# Side-chain changes in a minibinder for staphylococcal VraC

The binder covered a largely nonpolar surface of the Staphylococcus protein VraC, where helices bearing leucine and aromatic side chains lie beside the exposed edge of a β-strand. All structures and binding outcomes described here were computed, and none was measured.

Target sequence: MQYYLKDGEERRTVTFQESDVQKYCLLFNIEFNGHVPTLMCAKLWPEFEIYKSFVKETLILKETYIKEINKLVTNEEYSAILRKISEKIIKNIVKYRYSLEINKNNYKCIYIEQEFIEVKR

Starting binder, 92 residues: RYEVQFRSRGLQPILLMNDLLFGVGGSPGTTVSYIPAEDTEDSEGWYTINLTSDSPDFTEARARRIARDFERNVRRVYPDAKISARVRELPN

Predicted structure:
Amino acid sequence: MQYYLKDGEERRTVTFQESDVQKYCLLFNIEFNGHVPTLMCAKLWPEFEIYKSFVKETLILKETYIKEINKLVTNEEYSAILRKISEKIIKNIVKYRYSLEINKNNYKCIYIEQEFIEVKR
Amino acid sequence: RYEVQFRSRGLQPILLMNDLLFGVGGSPGTTVSYIPAEDTEDSEGWYTINLTSDSPDFTEARARRIARDFERNVRRVYPDAKISARVRELPN
């Protein structure tokens, strides 16, 4: 289905289940307090169809920007919007920059930018 | 400089990479790389994830703590995943 990739944008409704957040907190020795740790939002990548093309190549993650505007609460519904910002190709190296925006109704909550570097063999 | 090398299978690589980059590394200049499993039967689906950092606080002691703690926590949280870690000194 190409309409998910039409504008380089993919939208999904997401919920951070309390049990998953508790597991994440355990992984990083963080006390669970009913809020979703901001960095856990990066675990949404496998939910998006665009991500599925990355896993066959050597991949490097660098540069990250995270802005927390409002805290996320477990078991609440949010809108997640993934956008491709840029793609640069130099020989066998492709640099992708993506943004992930997480909102509730009219309120912005989380904004993430992440660079992916794919090294093709 | 030091590198923590994880060999793993049974968990999506991007999840480990993001957990390492954001949760364990947490410093400017942190890099996480992924090398896919080879297409041979002998590889048995094992992939490699390397964690490095340019930060002066990424000492050998810190790298060894990260290797031990993350490996232990991954096994506890994801019992079906396989993971092993080692620390090596980089040549540059």

In the starting model, the binder's first helix lay across target residues including Phe28, Ala42, Pro46 and Leu61. Its second strand paired with the target's backbone at Leu59 and Leu61, and its second helix covered target Leu26 and Leu27. Each design was made from, and compared with, the current lead, meaning the best design up to that point.

## Ile35Ser/Val74Ile

Ile35Ser/Val74Ile ranked about level with the starting design, which remained the current lead. Binder position 35, on the second strand, only grazed target Thr58 with either side chain. In the second helix, the larger Ile74 rested against target Leu27, which valine had scarcely reached, and binder Ser33 gained contact with target Ile60. The added packing brought no evident benefit.

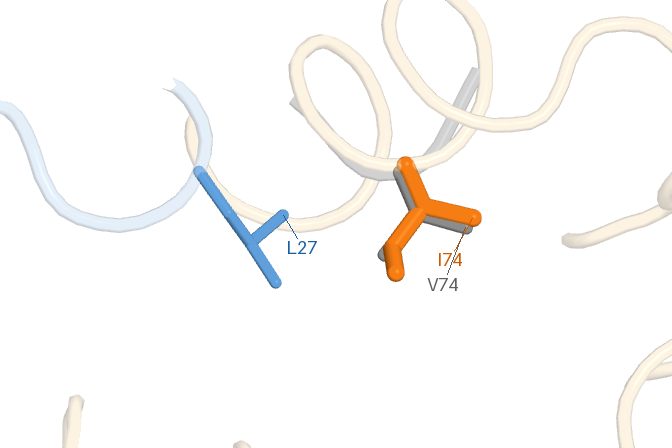
Val74Ile beside target Leu27, with the old side chain in gray, the new one in orange and the target in blue. In every panel, a dashed line is a polar contact in that particular model; a bond that most other predictions lack is treated as absent in the text.

## Ile14Arg/Val32Lys

Ile14Arg/Val32Lys ranked far worse, and the binder could not be placed reliably. Binder Ile14, in the first helix, had nestled against target Pro46 and Tyr51, while binder Val32 had paired through its backbone with target Leu61. Burying charge among these nonpolar groups was probably costly, although the two changes could not be judged separately.

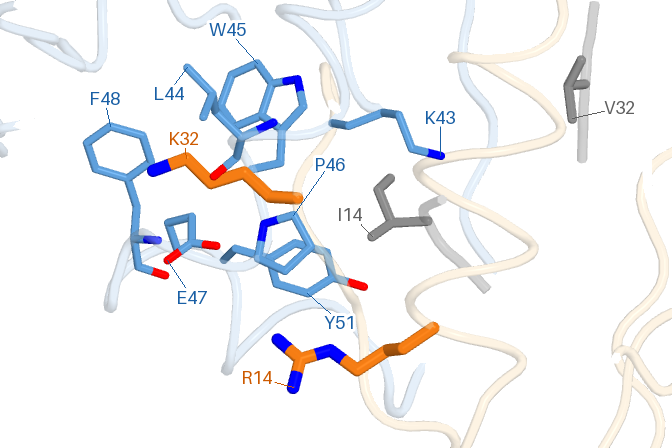
Ile14Arg/Val32Lys overlaid on the earlier pose, with target residues including Trp45, Pro46 and Tyr51.

## Gln12Met/Val32Tyr

The design carrying Gln12Met/Val32Tyr ranked worse. The binder's loop residue Gln12 had leaned on target Pro46, and methionine removed its polar amide. Tyrosine put a bulky ring on the strand next to target Leu61. Either could have disturbed the fit, but no dependable model emerged to show how.

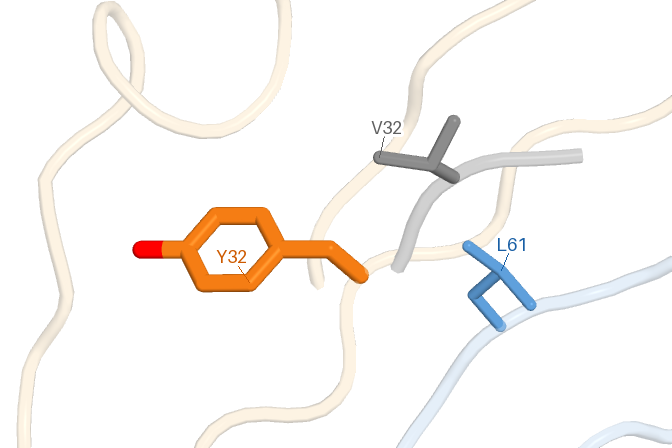
Val32Tyr overlaid on the earlier pose, beside target Leu61.

## Ile35Arg

Ile35Arg left the ranking essentially unchanged. Arginine, like isoleucine, only brushed target Thr58, although binder Phe70 lost its contact with target Leu27. Position 35 appeared peripheral enough to accept nonpolar, polar or charged side chains.

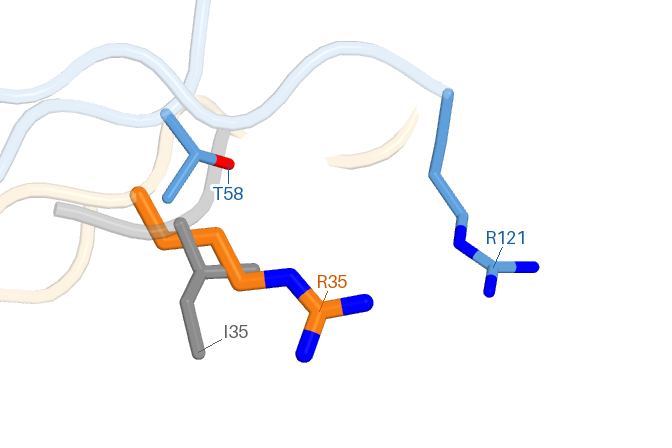
Ile35Arg with target Thr58 and Arg121.

## Met17Ile/Asn73Lys

With Met17Ile/Asn73Lys, the design ranked worse and its placement became uncertain. Binder Met17, in the first helix, had lain against target Leu59 and Leu61. Binder Asn73, in the second, had touched target Leu27 and hydrogen-bonded to its backbone. Branched isoleucine lacks methionine's flexible reach, and lysine is a poor mimic of a short amide, so either change may have contributed.

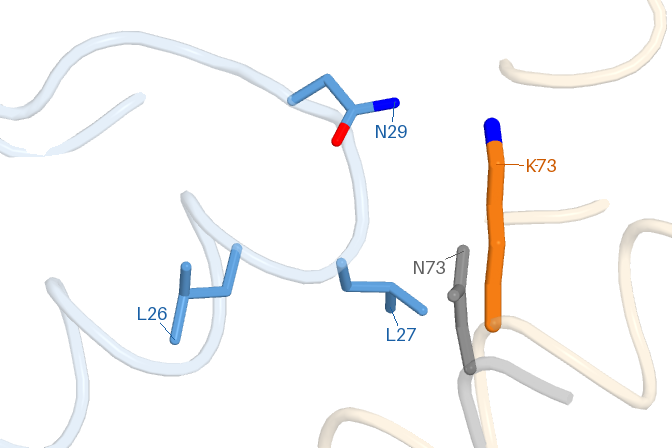
Asn73Lys with target Leu26, Leu27 and Asn29.

## Ile14Val/Arg76Lys

Ile14Val/Arg76Lys ranked about the same as the current lead. The shorter valine preserved the packing against target Pro46 and Tyr51. In the binder's second helix, Lys76 gave up arginine's hydrogen bond to the backbone of target Leu26 and found no lasting partner, which suggested that this bond was dispensable.

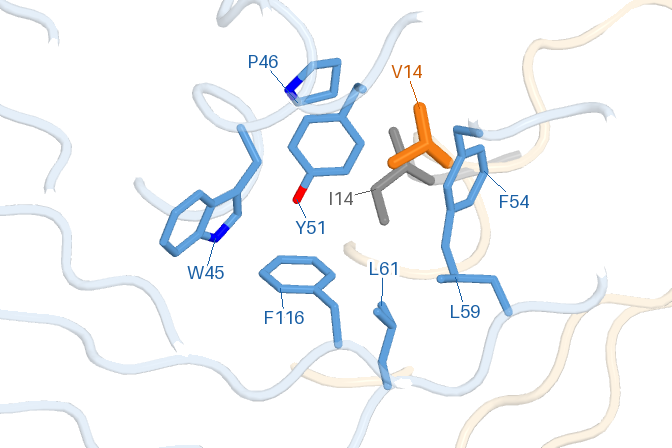
Ile14Val among target residues including Trp45, Pro46, Tyr51 and Leu59.

## Phe22Gly/Val77Ile

Phe22Gly/Val77Ile made little difference to the ranking. In the binder's first helix, Phe22 had contacted target Leu39, Ala42, Thr64 and Ile66, whereas glycine only skimmed target Tyr24 and Leu39. In the second helix, Ile77 kept valine's contacts with target Lys23, Leu26 and Leu27, while binder Ser33 picked up target Ile60. Either the ring contributed less than its contacts implied, or other adjustments offset its loss.

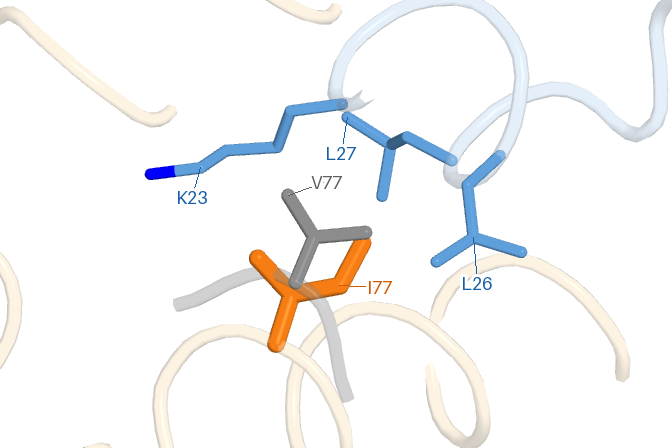
Val77Ile with target Lys23, Leu26 and Leu27.

## Gly23Val/Tyr34Ile

Gly23Val/Tyr34Ile ranked better and became the current lead. On the binder's strand, Ile34 kept the backbone pairing with target Leu59 but lost tyrosine's packing on target Val55 and Leu59, along with its hydrogen bond to the Val55 backbone. In the first helix, Gly23 had grazed target Phe28, and valine made no persistent contact. Binder Ser33 gained target Ile60, while binder Asn18 lost its hydrogen bond to the backbone of target Ala42.

These contacts did not readily explain the gain. Isoleucine's preference for β-strands may have steadied the pairing, but neither change was tested alone.

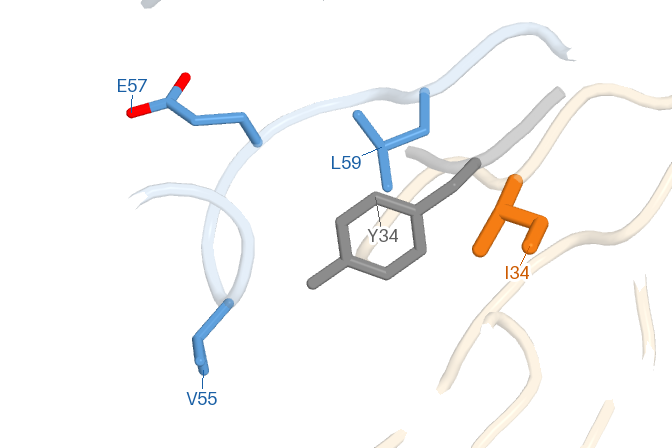
Tyr34Ile with target Val55, Glu57 and Leu59.

## Asn73Ile

On its own, Asn73Ile ranked far worse, leaving no trustworthy bound arrangement. In the current lead, binder Asn73 had sat against target Leu27 and hydrogen-bonded both to that residue's backbone and to target Asn29. Isoleucine is similar in size, but its side chain cannot form hydrogen bonds. The amide therefore probably helped anchor the second helix.

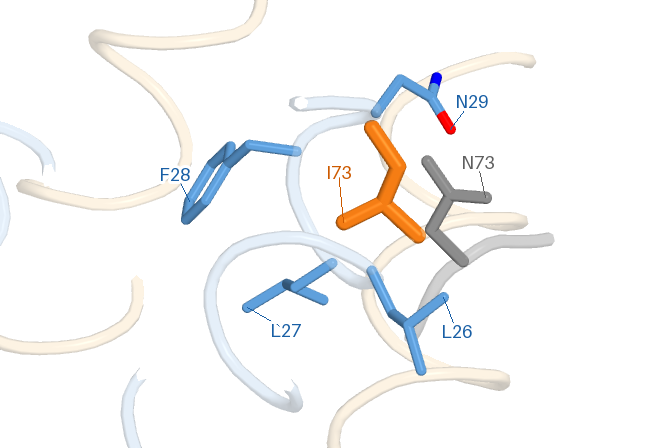
Asn73Ile overlaid on the earlier pose, with target Leu26, Leu27, Phe28 and Asn29.

## Phe22Val

Phe22Val ranked roughly even with the current lead. The binder's phenylalanine had reached target Leu39, Thr64 and Ile66, whereas valine settled against target Phe28 and Leu39. The site evidently did not require an aromatic ring.

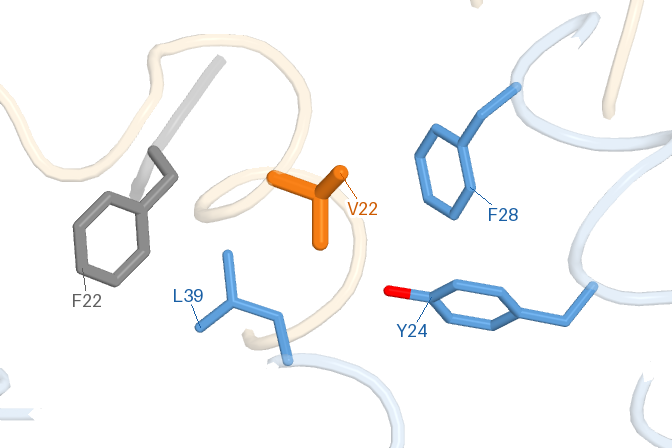
Phe22Val with target Tyr24, Phe28 and Leu39, the earlier binder overlaid on the new pose.

## Ile14Leu

The ranking held about steady with Ile14Leu. Both side chains rested on target Tyr51, suggesting that nonpolar character mattered more here than the exact branching.

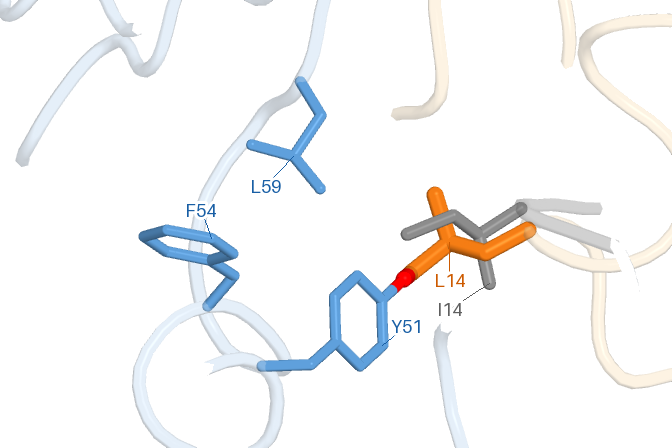
Ile14Leu with target Tyr51, Phe54 and Leu59.

## Ser33Thr/Asn73Phe

Ser33Thr/Asn73Phe ranked far worse and gave no reliable complex. Threonine added a methyl group where binder Ser33 had met target Ile60. Phenylalanine replaced the amide that had bonded to target Leu27 and Asn29 with a large nonpolar ring. Given the result for Asn73Ile, position 73 was the likelier cause, though a cost from threonine could not be excluded.

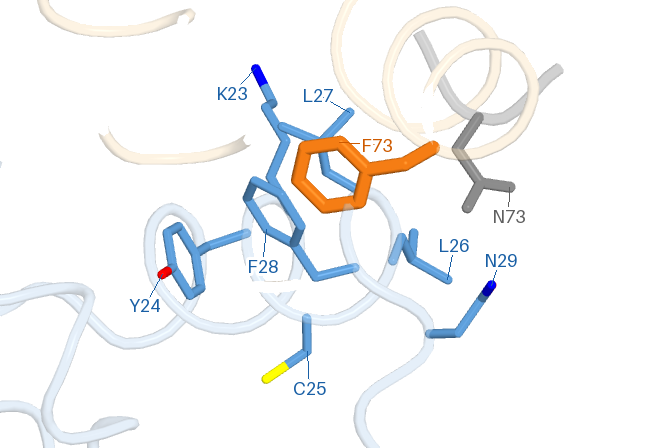
Asn73Phe overlaid on the earlier pose, beside the target stretch from Lys23 to Asn29.

## Asp19Val/Arg76Trp

The Asp19Val/Arg76Trp design ranked far worse, with its position on the target unresolved. In the first helix, binder Asp19 had hydrogen-bonded to target Tyr24 and packed against it, Phe28 and Leu39. Binder Arg76 had bonded to the backbone of target Leu26. Since losing that bond had been tolerated earlier, tryptophan's bulk or valine's branched shape seemed a more plausible cause.

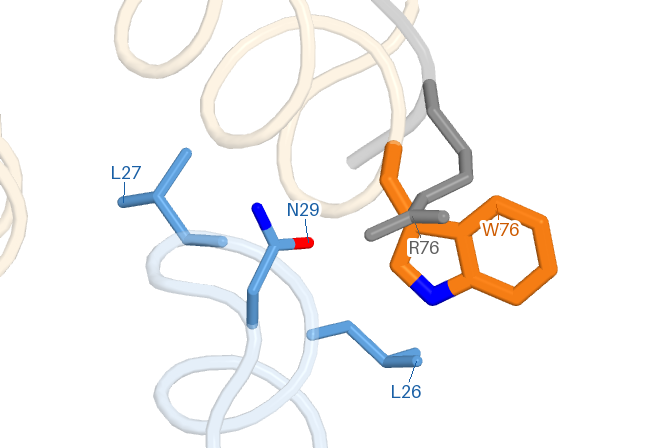
Arg76Trp overlaid on the earlier pose, with target Leu26, Leu27 and Asn29.

## Asp19Gly/Val32Leu

Asp19Gly/Val32Leu ranked far better, and both changes were carried forward. Binder Gly19 gave up the hydrogen bond to target Tyr24 and only lightly touched that ring and target Phe28. Binder Leu32 retained the backbone pairing with target Leu61.

Elsewhere, binder Gln12 gained packing and a hydrogen bond to the backbone at target Lys43, and binder Leu15 reached target Met40. Binder Phe22 and Val77 lost target Leu39 and Leu27, respectively. Removing a charged side chain from a mostly nonpolar patch may have let the first helix settle more favorably, although leucine's share of the gain remained unknown.

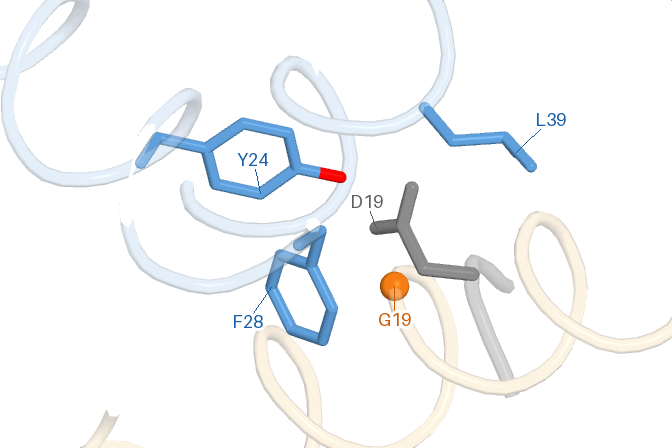
Asp19Gly with target Tyr24, Phe28 and Leu39.

## Phe22Gly

Made alone, Phe22Gly ranked better and joined the current lead. By this stage the binder's ring lay against target Ile30, away from its original partners, and glycine left only a glancing contact with target Leu39. The ring may have become an obstacle to the resettled helix. The same change had brought no gain alongside Val77Ile in the starting design, so its value seemed to depend on the surrounding sequence.

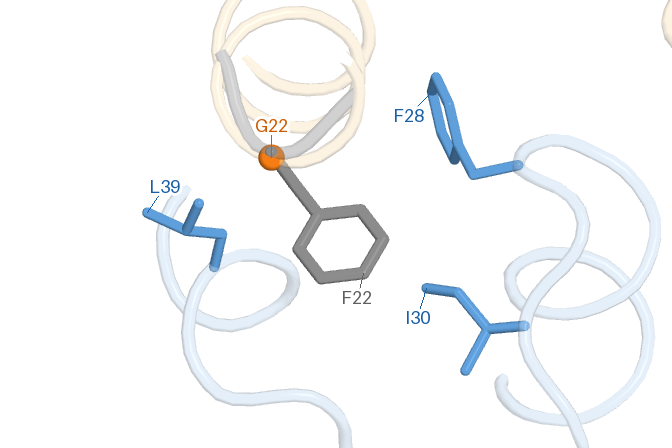
Phe22Gly with target Phe28, Ile30 and Leu39.

## Ile14Val/Gly19Ser

Ile14Val/Gly19Ser ranked far worse. Binder Ile14 had contacted target Ala42, Trp45 and Pro46, whereas valine met target Trp45 and Tyr51. Binder Ser19 pressed on target Phe28, which glycine had only grazed. Binder Val77 regained target Leu27, but binder Leu20 lost target Phe28, and binder Gln12 and Asn73 lost hydrogen bonds to the target backbone at Lys43 and Leu26, respectively.

Even a small side chain at position 19 may have displaced the helix. Valine at position 14 had been tolerated only in an earlier background, however, and could also have contributed.

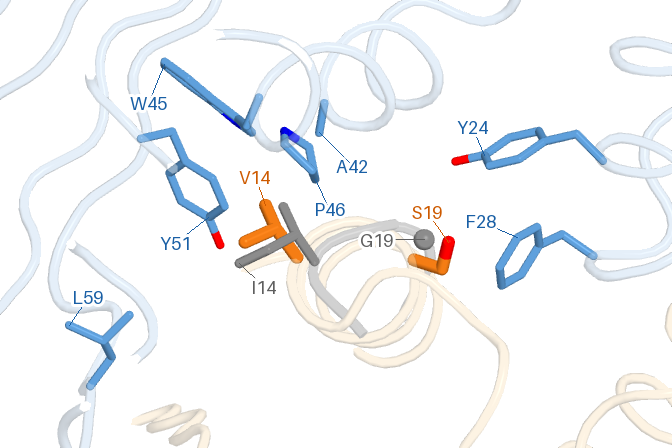
Ile14Val/Gly19Ser with target residues including Tyr24, Phe28, Trp45 and Tyr51.

## Leu20Pro/Glu89Lys

Combining Leu20Pro/Glu89Lys gave a design that ranked far worse. Binder position 89, on the fourth strand, had no stable target contact with either residue. In the first helix, Pro20 kept leucine's contact with target Phe28 and added target Tyr24. Binder Leu15, Met17 and Leu21 also gained packing, but binder Gln12 lost its hold on target Lys43 and Pro46. Proline lacks the backbone NH needed for helical hydrogen bonding, so distortion of the helix was a plausible cause.

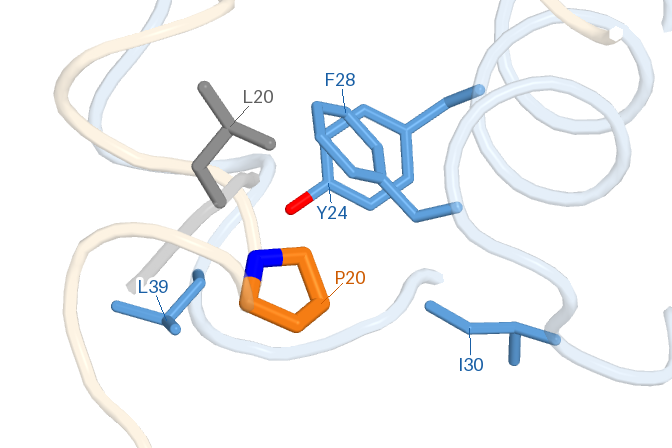
Leu20Pro with target Tyr24, Phe28, Ile30 and Leu39.

## The final design and the target's preferences

The best design carried Asp19Gly/Phe22Gly/Gly23Val/Val32Leu/Tyr34Ile. It ranked far better than the start, and its interface was predicted with confidence.

Final binder sequence: RYEVQFRSRGLQPILLMNGLLGVVGGSPGTTLSIIPAEDTEDSEGWYTINLTSDSPDFTEARARRIARDFERNVRRVYPDAKISARVRELPN

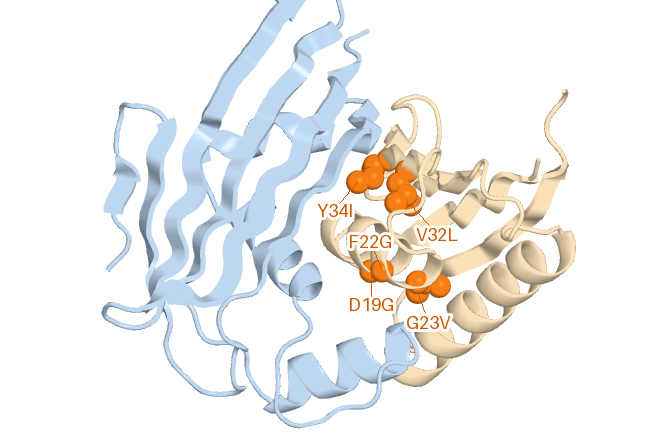
The whole final complex, with the target in pale blue, the binder in pale orange and side chains that differ from the start as orange spheres.

The predictions favored a first helix with nonpolar side chains at binder positions 14, 15, 17, 20, 21 and 23, including an aliphatic residue at 14 near target Trp45 and Pro46. They favored glycine at 19, facing target Tyr24 and Phe28, and in that setting at 22 as well. Binder Gln12 and Asn18 supplied hydrogen bonds to the target's Lys43 backbone and Gln114.

Along the strand, the favored binder residues were aliphatic Leu32 and Ile34, paired through their backbones with target Leu61 and Leu59, although each arrived with another change. In the second helix, the clearest preference was for Asn73, bonded to the target's Leu26 and Leu27 backbone and to Asn29. Binder Phe70, Val74, Val77 and Tyr78 packed on the same target helix.

The predictions argued against replacing Asn73. Less directly, because the changes came in pairs, they disfavored positive charge at 14 or 32, tyrosine at 32, methionine at 12, isoleucine at 17, a side chain at 19 and proline at 20. Overall, they favored keeping the strand pairing and polar anchors while leaving room for the target's aromatic rings, and extra packing alone earned little.